# Designing a minibinder for a phage XkdN-like protein

The target is a phage XkdN-like protein from Lactobacillaceae.

Target sequence: MAQVNISDFLAQNVSNEPVTEEVRFKRFKSPFIIKEITNDESDQLTKQATVRHIDKRTRQVVEQTDATKYAELLVVASVVQPNLNSAELQKSYGTMGKPVETLKKMLKFSELNELTQRVTDLVGVNNNLDEDVDTVKK

Starting binder sequence: DELLYIEVEEYPLGSSGENGIFASVEIISEDALYELKYWKDDDGKYMYVIFKYEYDDDGYLVEDELVGYWESDEPESLDELVKAVLEAFALN

Modelled complex:
């Protein structure tokens, strides 16, 4: 490219379509569909992953951001199909209001690991420090 | 059980644009934390849940319980949500 123009980066000239991907498991008639996450969505997941409780000795609220919870919420937020916030789906697994727990009861351990891997690859979390490091070294 | 304070976290309705959590309302007492969450279901209804969380002296969660659940065709006001959590607190 011989010349770079700031207009190339203006919001109206940049695509906002999220990348999606199908993930198929034999136990399900329909594939899972996952999407990439926006920065705004990630910020909301951080807020949801902030755990609050009471220190009973001091009677003060303690806040902690839980990285494990964030990672679980990221997978749930990435999944477009099935809708993990569906009340019908959540009721069928006995996990009303708990989409992460719904997903964990729906999927076998190996399936959850596969889905999680595909989500992290799609959204780019740890993308430069995981298997790509070994590949580049070749 | 003594009420220590109420904290409200607001998300802009529709900021996620999808079927995610839109807002939460929390009530904190000396014995427990109550959390209301709501979201929009596929059929356009708004789903509401209230959880009661209890922690031990070391800060570990020892119990969580669904203490409220309902659906609505339209989003409820913040005042209605706070009232619902306060009622759950009074009953538990």

All structures and outcomes here are predictions, with no measured affinities behind them.

## Round 1: I to V at position 28, V to E at position 49

Binder I28 rests against target I54 and V61, and binder V49 against target G97. Can we order both substitutions without losing binding?

Result: No, predicted binding drops sharply, and no reliable pose emerges. Lost hydrophobic contact or a partly buried charge could be responsible. The starting binder remains the parent sequence.

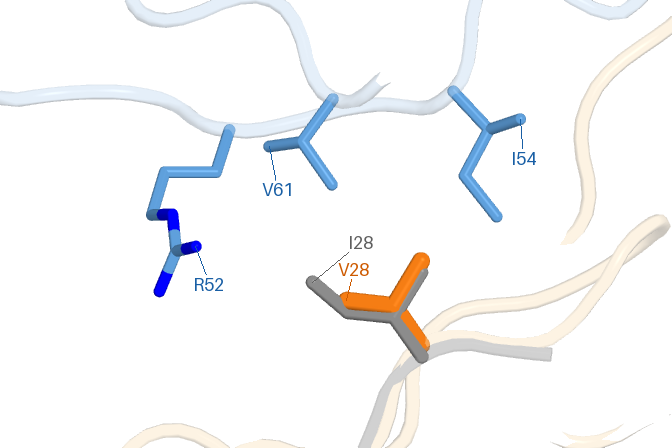
I to V at position 28, overlaid on the earlier pose, with the old side chain gray, the new orange, and target R52, I54 and V61 blue. Each close-up shows one of several predicted models, with close polar atoms joined by dashes; the discussion ignores those that don't recur across predictions.

## Round 2: L to V at position 66

L66, in the binder's fifth strand, grazes target M96. What is valine likely to do to binding?

Result: Likely diminish it, so leucine stays. The variant cannot be placed confidently on the target, which so faint a contact does not explain.

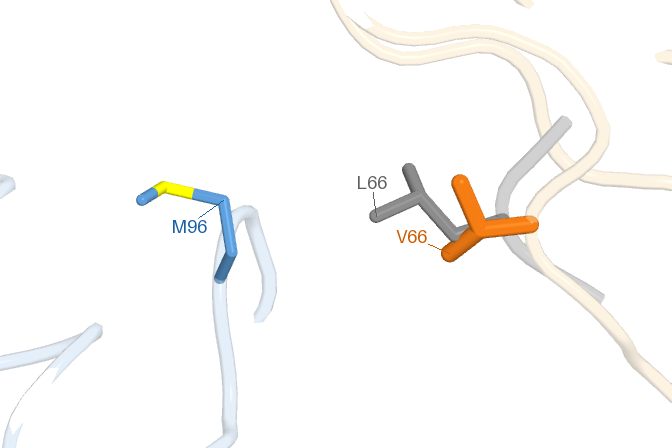
L to V at position 66, with target M96.

## Round 3: Y to F at position 11, D to K at position 43

In the binder's loops, Y11 lies against target Q44 and K47, while binder D43 has no regular partner. How would these substitutions change engagement?

Result: They strengthen predicted engagement, and both enter the parent sequence. F11 also reaches target Q48, and binder K43 forms a salt bridge with target E88. The pose shifts, bringing binder L4 onto target I54 but costing binder D41 and D42 hydrogen bonds. A better-seated ring, the charge pair or both may help.

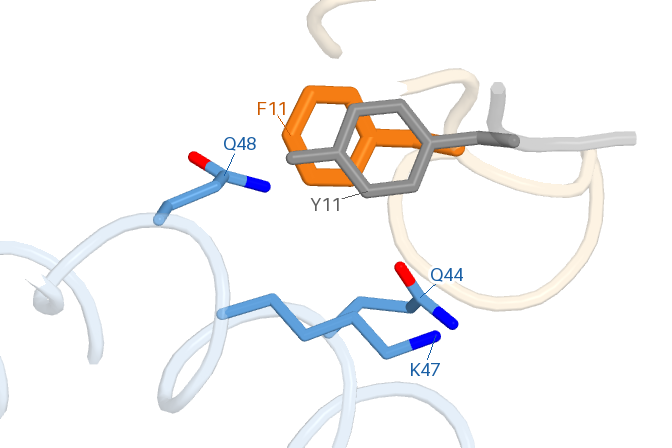
Y to F at position 11, with target Q44, K47 and Q48.

## Round 4: E to A at position 7

E7, in the binder's first strand, touches target R52 and sits near target E63. Can we order alanine without losing binding?

Result: Yes, predicted binding improves, and A7 is carried forward. It only brushes target R52, so relief of repulsion between the two glutamates probably outweighs the lost contact.

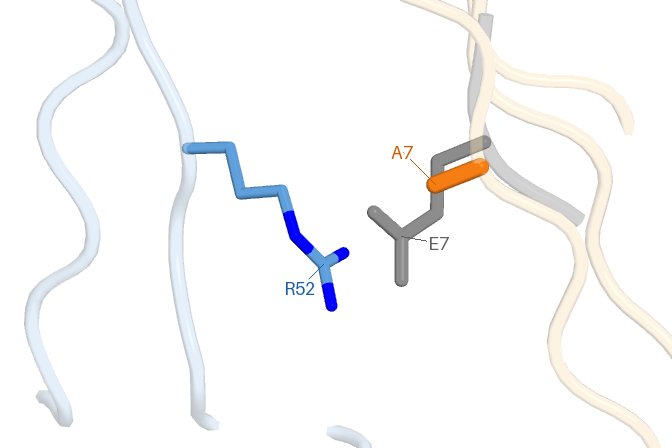
E to A at position 7, with target R52.

## Round 5: F to L at position 22, M to V at position 47

On the binder's strands, F22 makes no lasting target contact, while M47 meets target A87. What is this pair likely to do to binding?

Result: Likely enhance it, and both join the parent sequence. L22 stays off the target and V47 scarcely reaches target A87, so the contacts do not explain the gain.

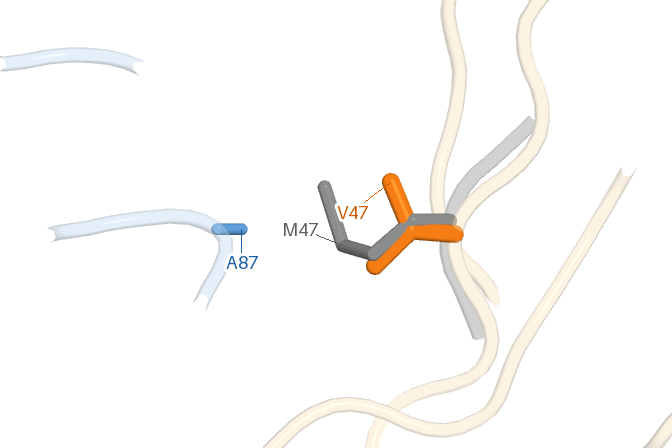
M to V at position 47, with target A87.

## Round 6: Y to R at position 5, S to T at position 29

Binder Y5 leans on target V61, and binder S29 skims target I54. How would these strand substitutions change engagement?

Result: They weaken predicted engagement and are dropped. Neither new residue holds a contact, and in the shifted pose binder L4 leaves target I54, while binder F11 leaves target Q44 and Q48. Arginine may cover the nonpolar valine less well than a ring does.

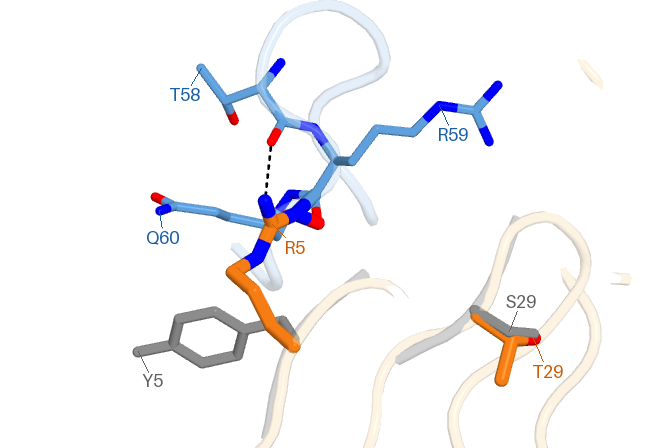
Y to R at position 5 and S to T at position 29, the old binder overlaid on the new pose, with target T58, R59 and Q60.

## Round 7: L to Y at position 13, K to S at position 43

In the binder's loops, L13 has no regular partner, and K43 pairs with target E88. Can we order both without losing binding?

Result: No, binding likely drops, so neither is kept. Y13 gains contact with target D40 and Q44, including a backbone hydrogen bond to the latter, but binder S43 loses the salt bridge. That charge pair may be worth more than the added contacts.

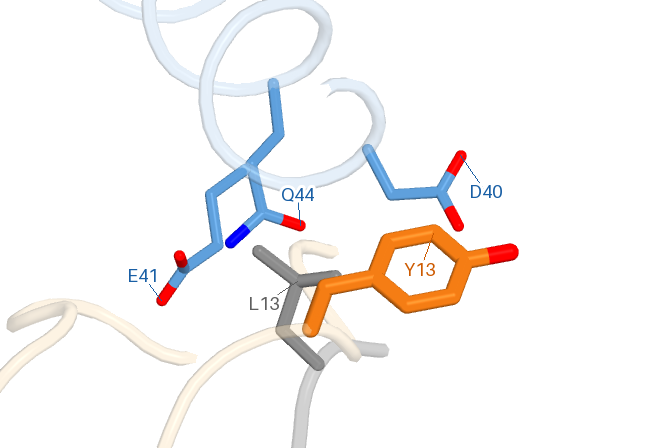
L to Y at position 13, with target D40, E41 and Q44.

## Round 8: F to L at position 51

F51, in the binder's fourth strand, covers target G97 and K98. What is leucine likely to do to binding?

Result: Likely nothing, and F51 stays. Leucine retains target K98, while binder V47 and V49 settle against target A87 and M96, perhaps compensating for the missing ring.

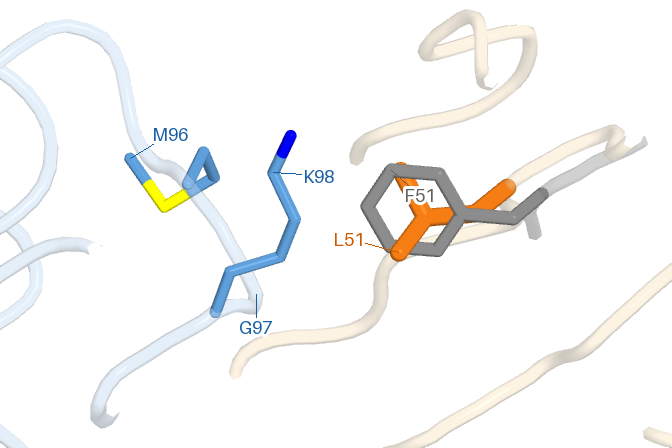
F to L at position 51, with target M96, G97 and K98.

## Round 9: G to V at position 17, D to E at position 42

Binder loop residue G17 has no lasting contact. Binder D42 touches target N83 and hydrogen-bonds to target S86. How would this pair change engagement?

Result: It weakens predicted engagement and is set aside. V17 grazes target N85. Binder E42 keeps the hydrogen bond but leaves target N83 and approaches target E88. Repulsion from the longer acid is plausible, as is a cost from losing glycine's flexibility.

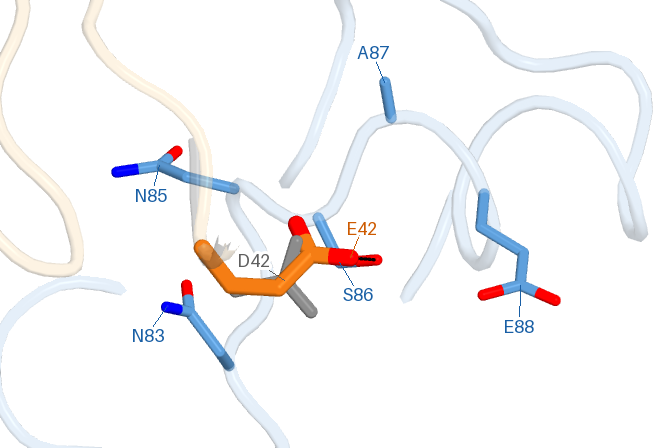
D to E at position 42, with target N83, N85, S86, A87 and E88.

## Round 10: Y to W at position 69

Y69, in the binder's fifth strand, sits against target M96. Can we order tryptophan without losing binding?

Result: Yes, binding is expected to hold steady, though the parent sequence keeps Y69. Tryptophan meets the same methionine, suggesting that either aromatic ring serves.

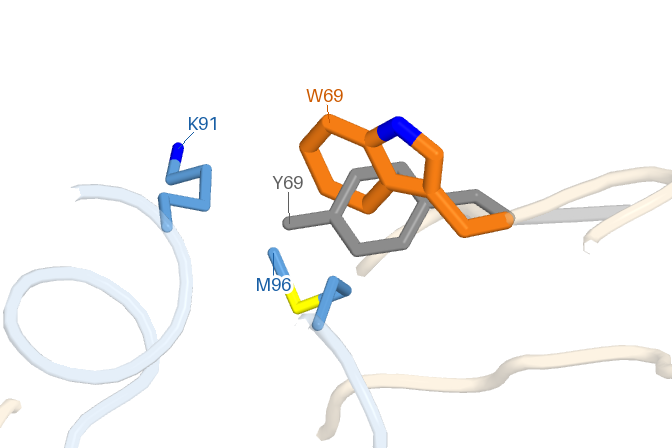
Y to W at position 69, with target K91 and M96.

## Round 11: L to F at position 4, F to E at position 11

Binder L4 touches target I54, and binder F11 spans the target helix at Q44, K47 and Q48. What is this pair likely to do to binding?

Result: Likely diminish it greatly, so both are discarded. F4 keeps target I54 and adds target R59, which binder E30 no longer rests against. Binder E11 only skims target Q44 and K47. Losing the ring's broad contact seems the likelier cause, although neither substitution is tested alone.

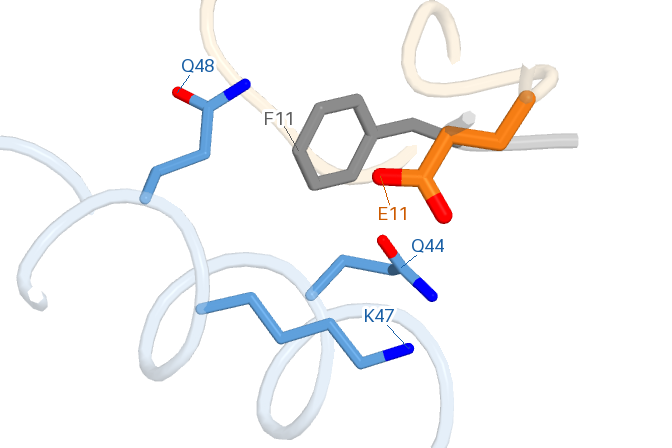
F to E at position 11, with target Q44, K47 and Q48.

## Round 12: I to L at position 28, D to H at position 42

I28, in the binder's second strand, nestles among target R52, I54 and V61. Binder D42 meets target N83 and S86. How would these substitutions change engagement?

Result: They greatly weaken predicted engagement, and the parent sequence stands. L28 trades target R52 for H53, while binder H42 loses target N83 and the hydrogen bond to S86. Altered branching, the lost polar contact or both could matter.

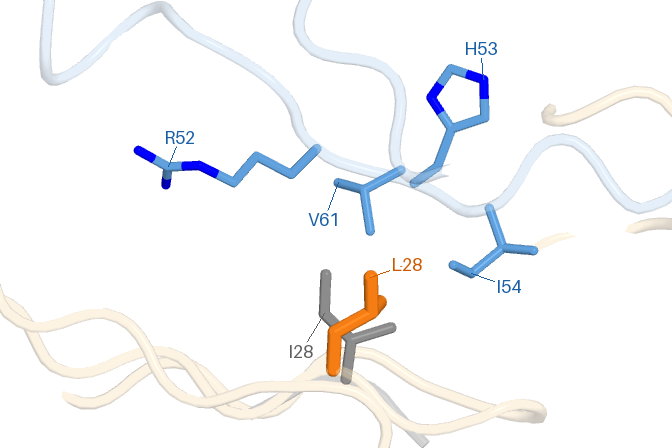
I to L at position 28, with target R52, H53, I54 and V61.

## Round 13: I to E at position 28, D to N at position 42

Again, binder I28 contacts target R52, I54 and V61, and binder D42 contacts target N83 and S86. Can we order this pair without losing binding?

Result: No, predicted binding falls steeply, and neither is kept. N42 preserves aspartate's contacts, but E28 only brushes the target, and binder E2 loses its salt bridge to target R59. This points toward position 28, where a charge probably suits the largely nonpolar patch poorly.

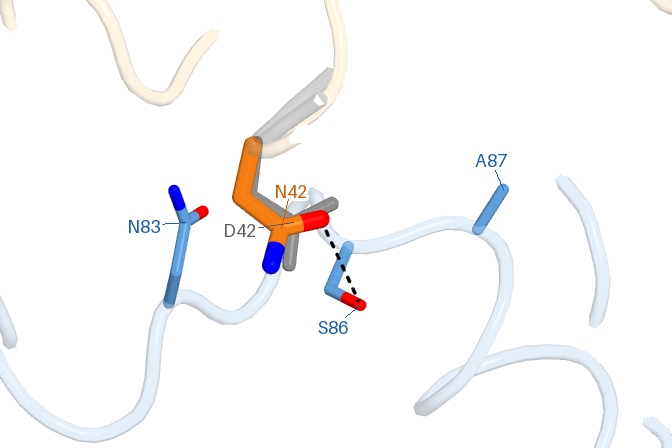
D to N at position 42, with target N83, S86 and A87.

## Round 14: L to F at position 13, F to L at position 51

Binder L13 lacks a regular partner, while F51 lies over target G97 and K98. What is this pair likely to do to binding?

Result: Likely nothing, so the parent sequence stays. F13 finds no partner either, and L51 holds target K98, again suggesting that leucine suffices there.

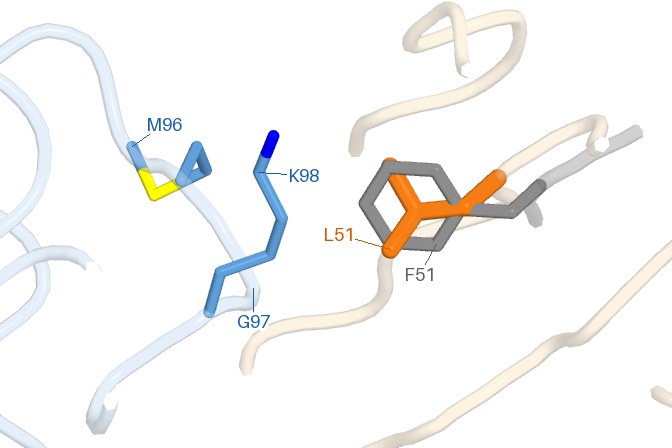
F to L at position 51, with target M96, G97 and K98.

## Round 15: E to Y at position 10, I to R at position 21

Binder E10 makes no lasting contact, while I21, in a binder loop, touches target Q48. How would these substitutions change engagement?

Result: They weaken predicted engagement and are dropped. Y10 stays off the target and R21 still meets target Q48, so the contacts leave the loss unexplained.

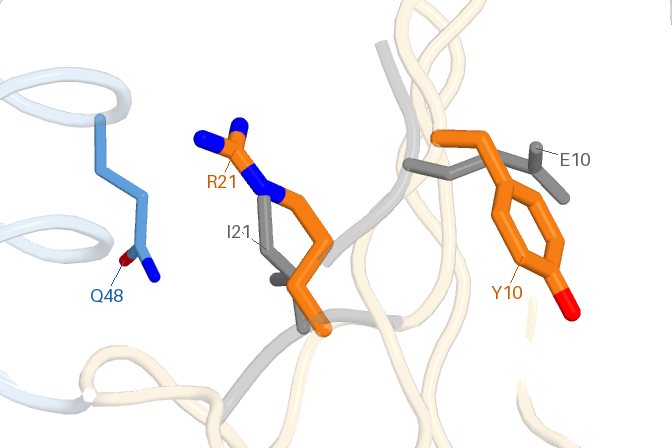
E to Y at position 10 and I to R at position 21, with target Q48.

## Round 16: V to A at position 49, D to Y at position 58

V49, in the binder's fourth strand, rests on target G97, and binder loop residue D58 has no regular partner. Can we order both without losing binding?

Result: Yes, predicted binding holds steady, though neither is adopted. A49 scarcely reaches target G97, and binder Y58 finds no partner. Target M96 loses binder W39 but gains binder L66, which may even things out.

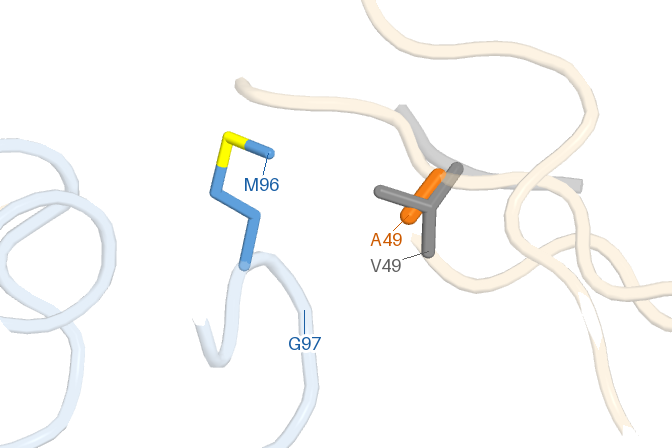
V to A at position 49, with target M96 and G97.

## Round 17: G to S at position 17

G17, in a binder loop, has no persistent target contact. What is serine likely to do to binding?

Result: Likely nothing, and glycine stays. Serine makes no lasting contact either, which probably explains the tolerance.

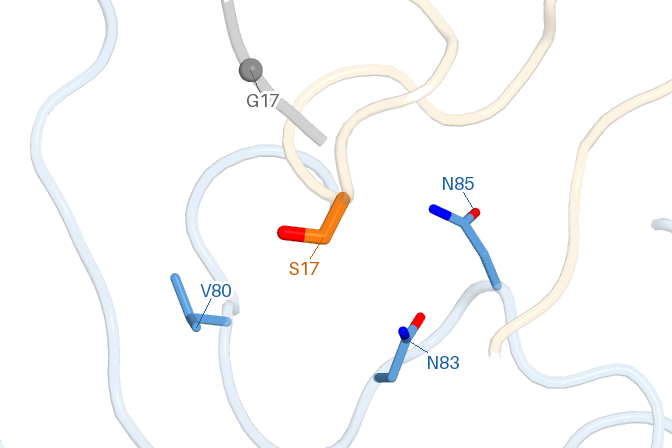
G to S at position 17, the old binder overlaid on the new pose, with target V80, N83 and N85.

## What this target wants from a binder

The best design is the parent sequence from round 5. It carries E to A at position 7, Y to F at position 11, F to L at position 22, D to K at position 43 and M to V at position 47. Its modelled interface is confident, and its predicted binding is far better than the starting binder's.

Final binder sequence: DELLYIAVEEFPLGSSGENGILASVEIISEDALYELKYWKDDKGKYVYVIFKYEYDDDGYLVEDELVGYWESDEPESLDELVKAVLEAFALN

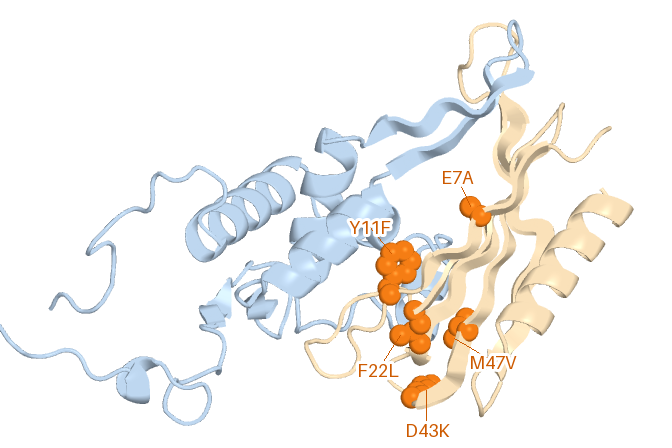
The final complex, target pale blue and binder pale orange, with side chains that differ from the start as orange spheres.

The predictions favor nonpolar cover for target I54 and V61, supplied by binder L4, Y5 and especially I28. Every replacement of I28 fares far worse, although each comes with a second substitution. They also favor a ring at binder position 11 against the target helix bearing Q44, K47 and Q48.

Elsewhere, they favor a short hydrogen-bonding side chain at binder position 42 for target N83 and S86, and a positive charge at 43 for target E88. Binder W39, V49, F51 and Y69 cover the target loop from M96 to K98, where alanine at 49, leucine at 51 and tryptophan at 69 appear tolerated. Binder acids meet the target's basic residues: E2 and E30 pair with R59, E26 with R52, D57 with K56, and D64 with K98.

The predictions disfavor glutamate at binder position 7, near target E63. Less certainly, since the evidence comes from paired substitutions, they disfavor glutamate at 42, near target E88, and charged side chains in place of the nonpolar contacts at 5, 11, 21, 28 and 49.